Client: What surface does my nanobody cover? The target is the transcriptional regulator MerD, from a mine drainage metagenome.

Target: MSDPSRYTISQVARTARVISQARAYRVMELVRPCAVTAAGYQFFDDIGVERVCFIAVATRAGLPLVDLAKLLSSLDQGHSEEFQEACLQLHQRLKERRRSLTHFRRLLNRICTNAGMQSGPGITP

Starting nanobody: QVQLVESGGGLVQAEGSLRLSCLVSGDVYEILLAGWYRQAPGKQREFVARIYSDDATDYADSVRGRFTISKDNSKKTLYLQMGSLQPEDTAVYYCRLFSGSFYWGQGTQVTVSS

Here is the predicted structure of the unmutated complex.
Amino acid sequence: MSDPSRYTISQVARTARVISQARAYRVMELVRPCAVTAAGYQFFDDIGVERVCFIAVATRAGLPLVDLAKLLSSLDQGHSEEFQEACLQLHQRLKERRRSLTHFRRLLNRICTNAGMQSGPGITP
Amino acid sequence: QVQLVESGGGLVQAEGSLRLSCLVSGDVYEILLAGWYRQAPGKQREFVARIYSDDATDYADSVRGRFTISKDNSKKTLYLQMGSLQPEDTAVYYCRLFSGSFYWGQGTQVTVSS
């Protein structure tokens, strides 16, 4: 599909703000324009939107921007081994966050269950 | 596998109205960006309207004030309400979705006769 969609910096930044809220400015630092006019206006394409959304979603999931920057830098530079290692590290961070969230959900469920029960709660202080 | 299926196109008289629908099917976690594009015979595909997950919208100048994009997340459906249609709006209309990757529908023909 040769649909050269063009986005202004404001349009791409809105995508980042909707997804990552207060960190949108930081997300835009990791995205390169596809074109710059003689007057200095920056334009982005679909690849830029994909990158912005990738970074913003990861940031919303609580992944550090520094780890994402490392992944993207190794990708941009064609450093295949560094890219694979960064991928594995991010996957490991996701597993750790999932485990932590699962643990908290179990604690929360116990508290909510005990608050709704009149006798014999399963949680001991 | 994500699929987009447009419907609601057809033949309409100038100054008439149409409502296009785009049903999103498949394993879609979150729709981050959605929109409508159109392609007239012999022309490049052009942007028509875009809606963000927070319901903010963008429109091409040629349709602003006449077209309204909307979505229904519970039905996984994107809409384009087209009013005050003119012969130059004749095109194949494509819905487009971004959910980590970009997806295109097959298109639906809109023909506006004078």
């Amino acid at each position: 599909m040769s649909d050269p969609s063009r986005y202004t910096i404001s349009q791409v930044a809105r995508t980042a703000r909707v997804i990552s809220q207060a960190r949108a400015y930081r997300v835009m630092e990791l995205v390169r324009p596809c074109a710059v006019t003689a007057a200095g206006y920056q334009f982005f394409d679909d690849i830029g939107v994909e990158r912005v959304c990738f970074i913003a979603v990861a940031t919303r999931a609580g992944l550090p921007l520094v780890d994402l920057a490392k992944l993207l830098s190794s990708l941009d530079q064609g450093h295949s081994e560094e890219f694979q290692e960064a991928c594995l590290q991010l996957h490991q961070r996701l597993k750790e966050r999932r485990r932590s969230l699962t643990h908290f959900r179990r604690l929360l469920n116990r508290i909510c269950t005990n608050a709704g029960m009149q006798s014999g709660p399963g949680i001991t202080p | 596998q994500v699929q987009l299926v447009e419907s609601g196109g057809g033949l309409v008289q100038a100054e008439g109205s149409l409502r296009l629908s785009c049903l999103v099917s498949g394993d879609v976690y979150e729709i981050l960006l959605a929109g409508w594009y159109r392609q007239a015979p012999g022309k490049q595909r052009e942007f028509v309207a875009r809606i963000y997950s927070d319901d903010a919208t963008d429109y091409a100048d040629s349709v602003r004030g006449r077209f309204t994009i909307s979505k229904d997340n519970s039905k996984k459906t994107l809409y384009l309400q087209m009013g005050s249609l003119q012969p130059e709006d004749t095109a194949v209309y494509y819905c487009r979705l971004f959910s980590g990757s970009f997806y295109w529908g097959q298109g639906t023909q809109v023909t506006v006769s004078s």

Consultant: It covers two helical stretches and a nearby loop, where charged residues flank a nonpolar patch. Numbering sequentially along each chain, binder Leu32, Phe98 and Phe102 rest on a surface that includes target Ile19, Val49 and Cys53. Binder Glu30, Asp54 and Arg96 form salt bridges with target Arg60, Arg14 and Asp46, respectively. Nothing here is measured: all structures and binding effects are computed.

Client: Is Leu32Val/Tyr52Phe likely to strengthen binding?

Consultant: Yes, likely. In CDR1, the shorter Val32 trades target Ile19 and Cys53 for Thr15. In CDR2, Phe52 keeps target Arg14 and adds Gln11 and Thr15, while binder Asp58 gains a hydrogen bond to target Gln11. Neither edit can take sole credit. Both enter the template, the best design so far, on which each round builds.

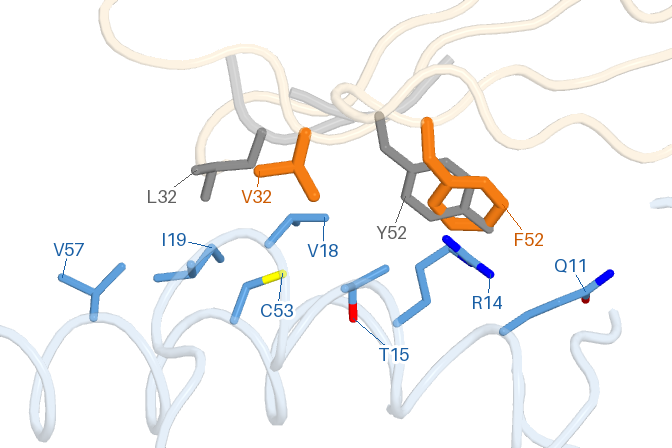
Leu32Val/Tyr52Phe, with old side chains gray, new ones orange, and target residues, including Gln11, Arg14, Thr15 and Ile19, blue. Here and below, any dashes link polar atoms that lie close in one sampled model; only those that persist from model to model count as bonds in the text.

Client: Should Tyr59Arg/Phe102Asn be considered a gain-of-binding variant?

Consultant: No, a large loss is predicted. Binder position 59 has no lasting contact either way. In CDR3, Phe102 lies against target Asp46, Val49 and Glu50, whereas Asn102 offers a backbone hydrogen bond to Glu50, and the nanobody shifts. Losing the ring's broad surface is the likelier cause.

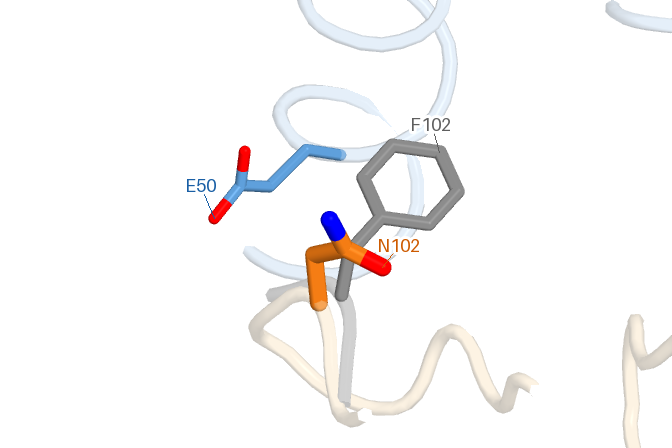
Phe102Asn beside target Glu50, with the old binder laid onto the new pose.

Client: Is Ser53Met/Asp54Arg a poorer binder than the template?

Consultant: Yes, far poorer in the prediction, with no reliable pose. Binder Ser53 has no steady contact, but Asp54 pairs with target Arg14. Arginine there would bring two positive charges together, a plausible cause that this double edit cannot isolate.

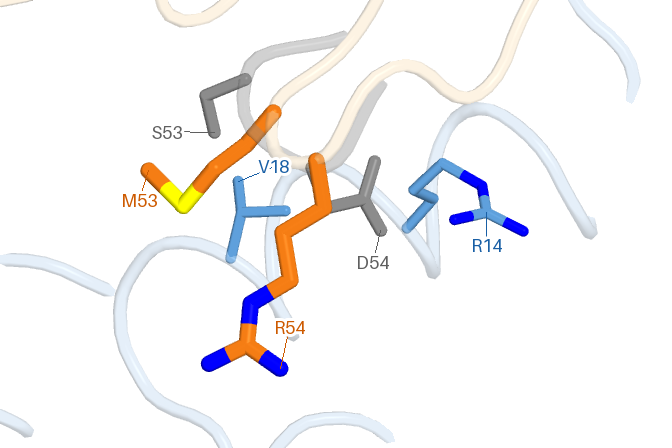
Ser53Met/Asp54Arg laid onto the earlier pose, near target Arg14 and Val18.

Client: What is the expected affinity change for Glu30Lys/Ser53Pro?

Consultant: A large predicted decrease. Binder Glu30 loses its salt bridge to target Arg60, and the lysine merely grazes target Val18. Pro53 settles against that valine too, apparently without making up for the reversed charge, and may itself constrain CDR2.

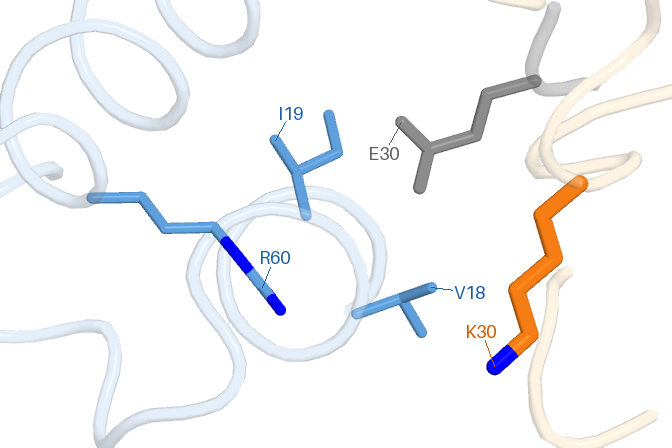
Glu30Lys with target Val18, Ile19 and Arg60.

Client: Before I put Phe102Leu on the order sheet, does it hurt binding?

Consultant: Yes, predicted binding suffers. Packing against target Asp46, Val49 and Glu50 gives way to a backbone hydrogen bond to Glu50. The pose moves, and new hydrogen bonds from binder Arg50 and Ser101 do not compensate. Being hydrophobic seems insufficient here.

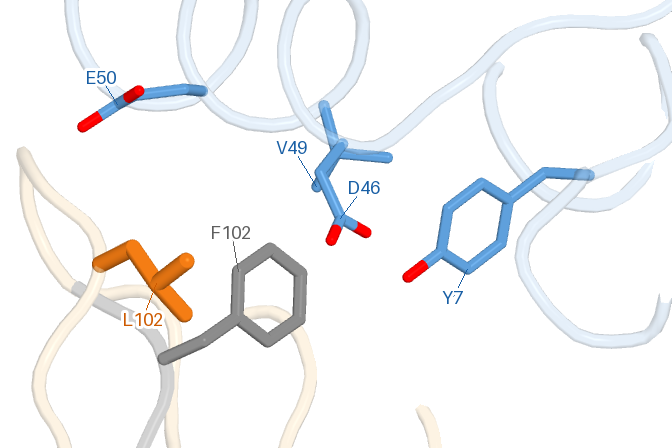
Phe102Leu with target Tyr7, Asp46, Val49 and Glu50.

Client: Does Phe52Ser/Arg96His sacrifice binding strength?

Consultant: Yes, modelled strength falls sharply, and no dependable pose emerges. Serine removes the ring lying on target Gln11, Arg14 and Thr15. Histidine, shorter than arginine and mostly neutral, probably cannot keep the salt bridge to target Asp46. Either loss could be responsible.

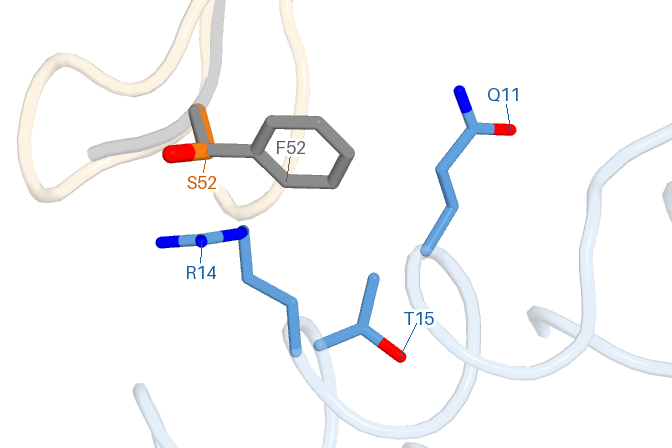
Phe52Ser laid onto the earlier pose, near target Gln11, Arg14 and Thr15.

Client: Is Leu33Trp likely to strengthen binding?

Consultant: Yes, likely. This CDR1 side chain switches from target Val49 to Tyr7, whose ring plausibly suits the broad indole. Binder Val32 and Phe52 release target Thr15, and Phe52 exchanges target Gln11 for Val18. Trp33 joins the template.

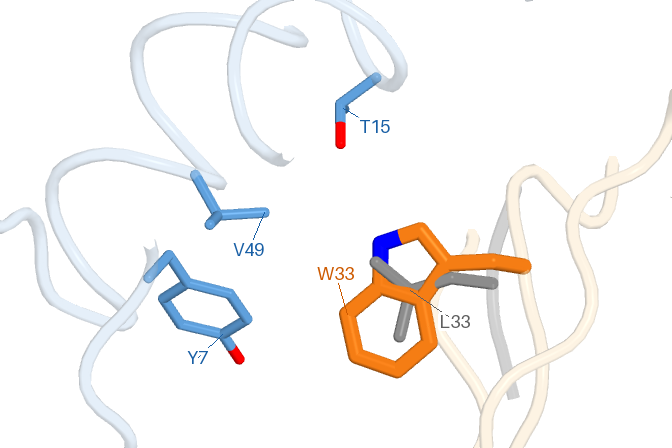
Leu33Trp with target Tyr7, Thr15 and Val49.

Client: Does Asp54Gln/Phe98Tyr count as a gain-of-binding variant?

Consultant: No, it is predicted to lose heavily, and its placement is uncertain. Glutamine lacks the charge that pairs with target Arg14, while tyrosine adds a hydroxyl to the ring resting on target Val49, Glu50 and Cys53. Their effects cannot be separated.

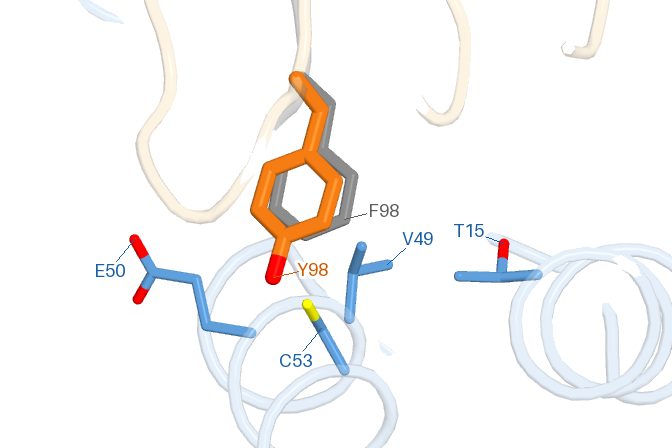
Phe98Tyr laid onto the earlier pose, near target Thr15, Val49, Glu50 and Cys53.

Client: Is Gly100Lys/Phe102Trp a poorer binder than the template?

Consultant: Yes, it is expected to be much poorer, with no trustworthy pose. Binder Gly100 only brushes target Glu50 and Cys53, and Phe102 lies alongside, on target Asp46, Val49 and Glu50. Enlarging both may crowd CDR3 against that helix.

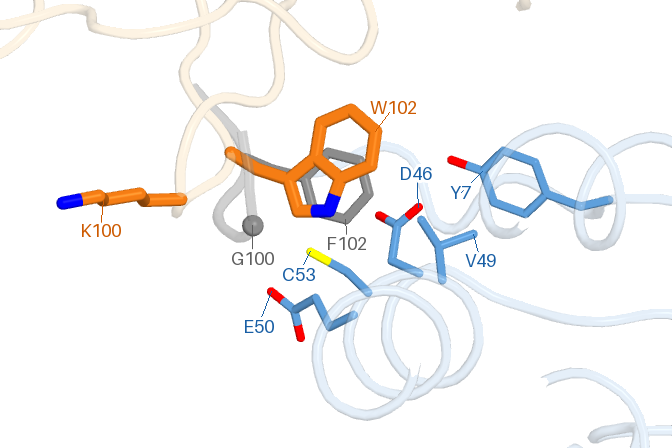
Gly100Lys/Phe102Trp laid onto the earlier pose, near target Asp46, Val49, Glu50 and Cys53.

Client: What affinity change should I expect from Phe52Ile?

Consultant: A steep predicted decrease, leaving the pose unresolved. The template's ring lies against target Arg14 and Val18, and branched isoleucine probably cannot reproduce that flat face.

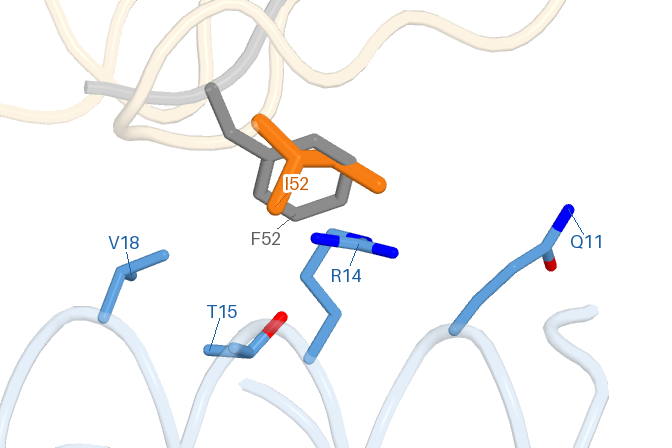
Phe52Ile laid onto the earlier pose, near target Arg14 and Val18.

Client: Before I order Gly100Tyr/Phe102Thr, does it hurt binding?

Consultant: Yes, modelled binding suffers badly. Without a credible pose the new contacts are unknown, but an aromatic at binder position 100 apparently cannot replace the one removed from target Asp46, Val49 and Glu50.

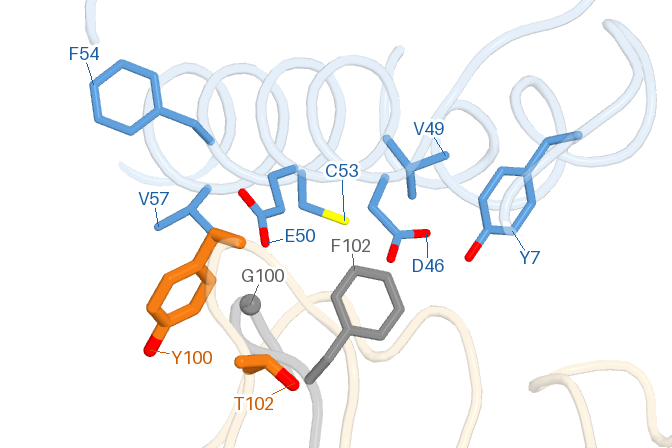
Gly100Tyr/Phe102Thr with target residues including Asp46, Val49, Glu50 and Cys53.

Client: Does Gly100Asn sacrifice binding strength?

Consultant: Yes, predicted strength drops. Asparagine keeps the faint contacts with target Glu50 and Cys53 and just reaches Val57. Those contacts don't explain the loss; perhaps the loop needs glycine's backbone freedom.

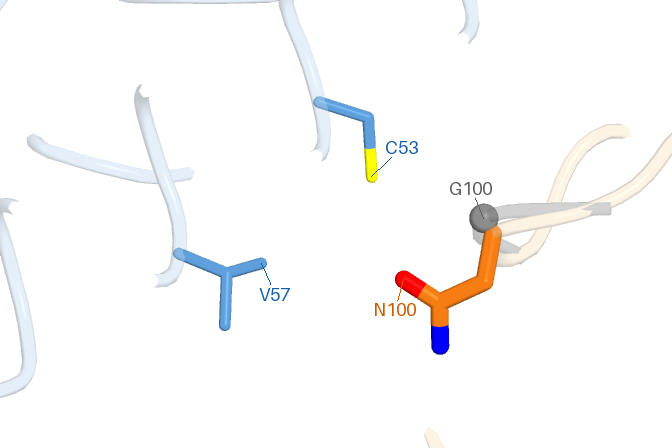
Gly100Asn with target Cys53 and Val57.

Client: Is Phe102Trp alone likely to strengthen binding?

Consultant: No, it probably weakens it greatly, and no convincing pose remains. The site on target Asp46, Val49 and Glu50 seems selective for phenylalanine's size and shape, since both leucine and the larger indole fall short.

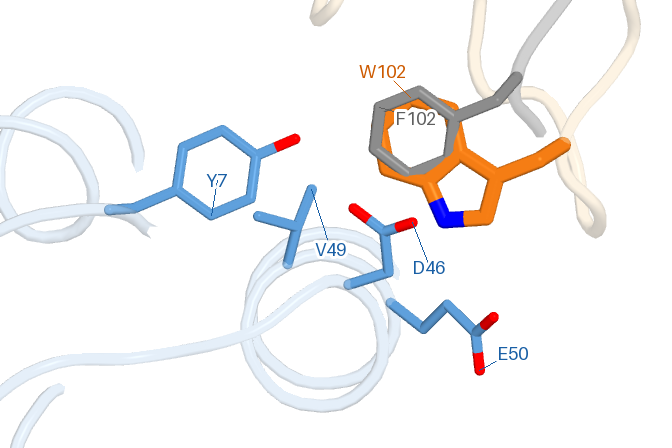
Phe102Trp with target Tyr7, Asp46, Val49 and Glu50.

Client: Should Arg50His be considered a gain-of-binding variant?

Consultant: No, it loses binding in the prediction. Both side chains lean on target Tyr7, and binder Asp58 even gains a hydrogen bond to target Gln11. The contacts leave this unexplained, though arginine's reach or charge may matter.

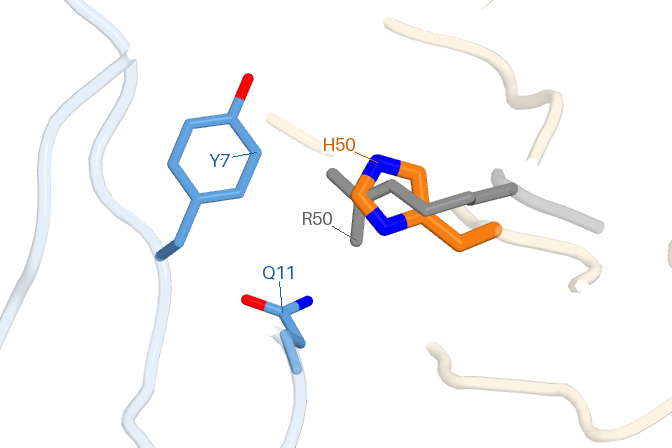
Arg50His with target Tyr7 and Gln11.

Client: Is Glu30Asp/Ser53Ala a poorer binder than the template?

Consultant: Yes, it is computed to be poorer. Binder Asp30 keeps the charge but loses target Arg60, probably because it is one carbon shorter. Binder position 53 skims target Val18 as before, and Val32's new contact with that valine does not make up the difference.

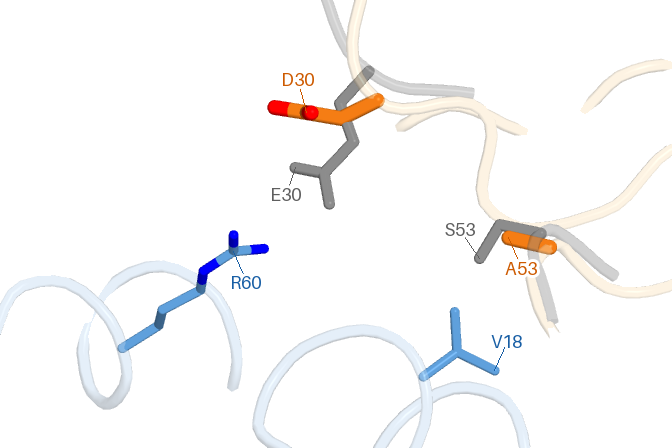
Glu30Asp/Ser53Ala with target Val18 and Arg60.

Client: What is the expected affinity change for Phe52Leu?

Consultant: A large computed decrease, with no settled pose. Like isoleucine, leucine keeps the hydrophobicity but removes the ring from target Arg14 and Val18, which strengthens the case for an aromatic here.

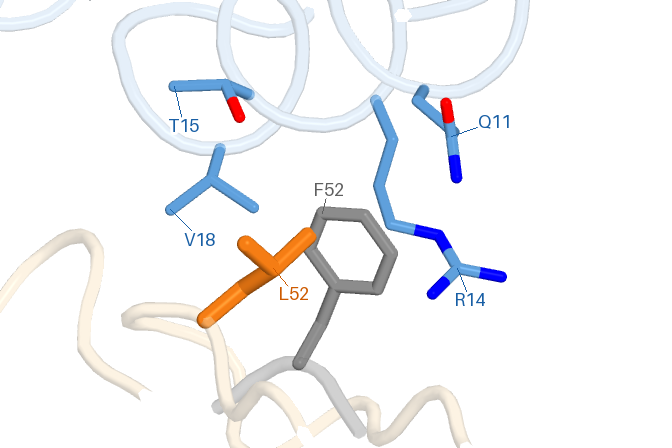
Phe52Leu laid onto the earlier pose, near target Arg14 and Val18.

Client: Before Ala34Met/Phe52Tyr goes on the order sheet, does it hurt binding?

Consultant: No, it is predicted to help. The restored Tyr52 keeps target Arg14 but leaves Val18, and binder Asp58 now rests against target Gln11. Binder position 34 makes no steady target contact before or after, so methionine might act within the nanobody. The contacts don't settle which edit helps, and both enter the template.

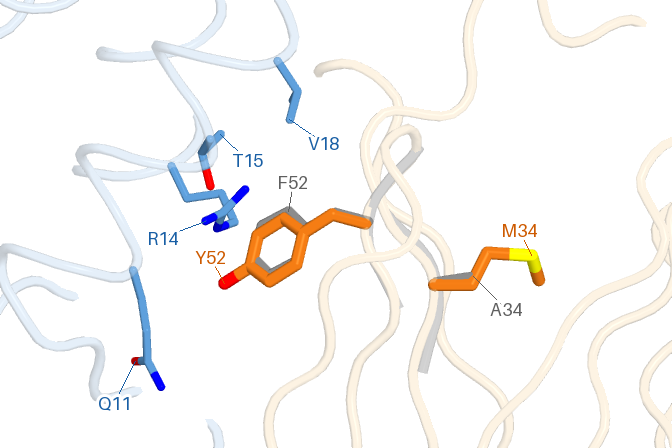
Ala34Met/Phe52Tyr with target Gln11, Arg14, Thr15 and Val18.

Client: Does Tyr52Phe/Phe98Ile sacrifice binding strength?

Consultant: Yes, a great deal in the prediction, and the pose becomes unreliable. Earlier templates tolerate Phe52 against target Arg14, so suspicion falls on removing binder Phe98's ring from target Val49, Glu50 and Cys53, although this round does not isolate it.

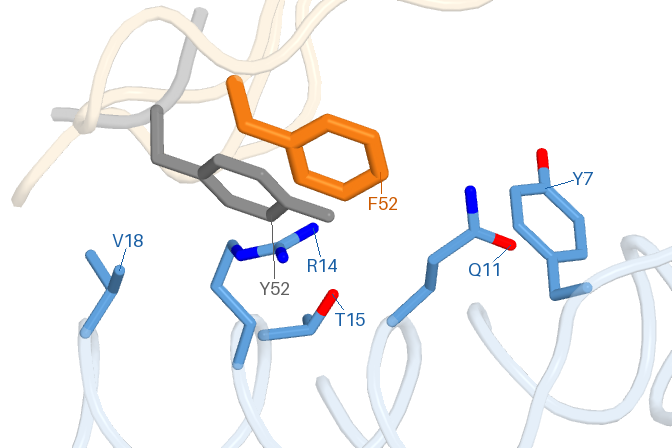
Tyr52Phe with target residues including Gln11, Arg14 and Val18.

Client: Is Glu30Gly/Phe98Tyr likely to strengthen binding?

Consultant: No, it probably weakens it severely. Glycine gives up the salt bridge to target Arg60, while Tyr98 keeps target Val49 and Cys53 but loses Glu50. Target Val18 also passes from binder Asp54 to Tyr52. Both edits may contribute.

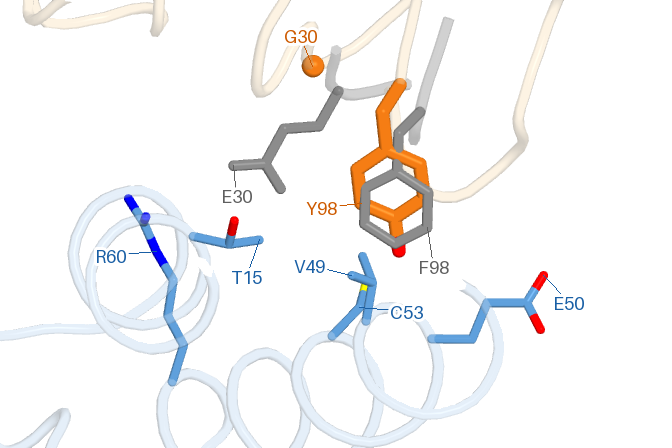
Glu30Gly/Phe98Tyr with target Thr15, Val49, Glu50, Cys53 and Arg60.

Client: Which design is best overall?

Consultant: The one carrying Leu32Val/Leu33Trp/Ala34Met, with position 52 back at tyrosine. It is predicted to bind far better than the start, though confidence in its interface is only moderate.

Final nanobody: QVQLVESGGGLVQAEGSLRLSCLVSGDVYEIVWMGWYRQAPGKQREFVARIYSDDATDYADSVRGRFTISKDNSKKTLYLQMGSLQPEDTAVYYCRLFSGSFYWGQGTQVTVSS

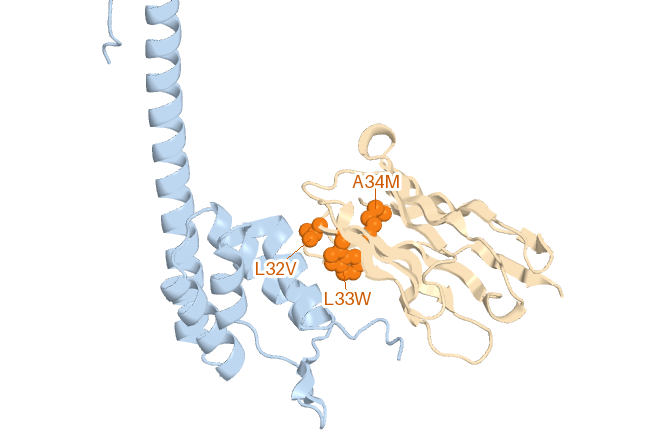
The final complex, with the target pale blue, the binder pale orange, and side chains that differ from the start as orange spheres.

Client: So what does this target want from a binder?

Consultant: The predictions favor aromatic packing flanked by matched charges. Single edits give the clearest support: phenylalanine at binder position 102 over target Asp46, Val49 and Glu50, a ring at binder 52 against target Arg14, and binder Trp33 and Arg50 beside target Tyr7. Paired edits also suggest keeping binder Phe98 on target Val49, Glu50 and Cys53, along with the salt bridges from binder Glu30, Asp54 and Arg96 to target Arg60, Arg14 and Asp46.

On the binder, the predictions argue against reversing, removing or shortening those charged side chains, putting aliphatic residues at 52, resizing Phe102 or adding a side chain at Gly100.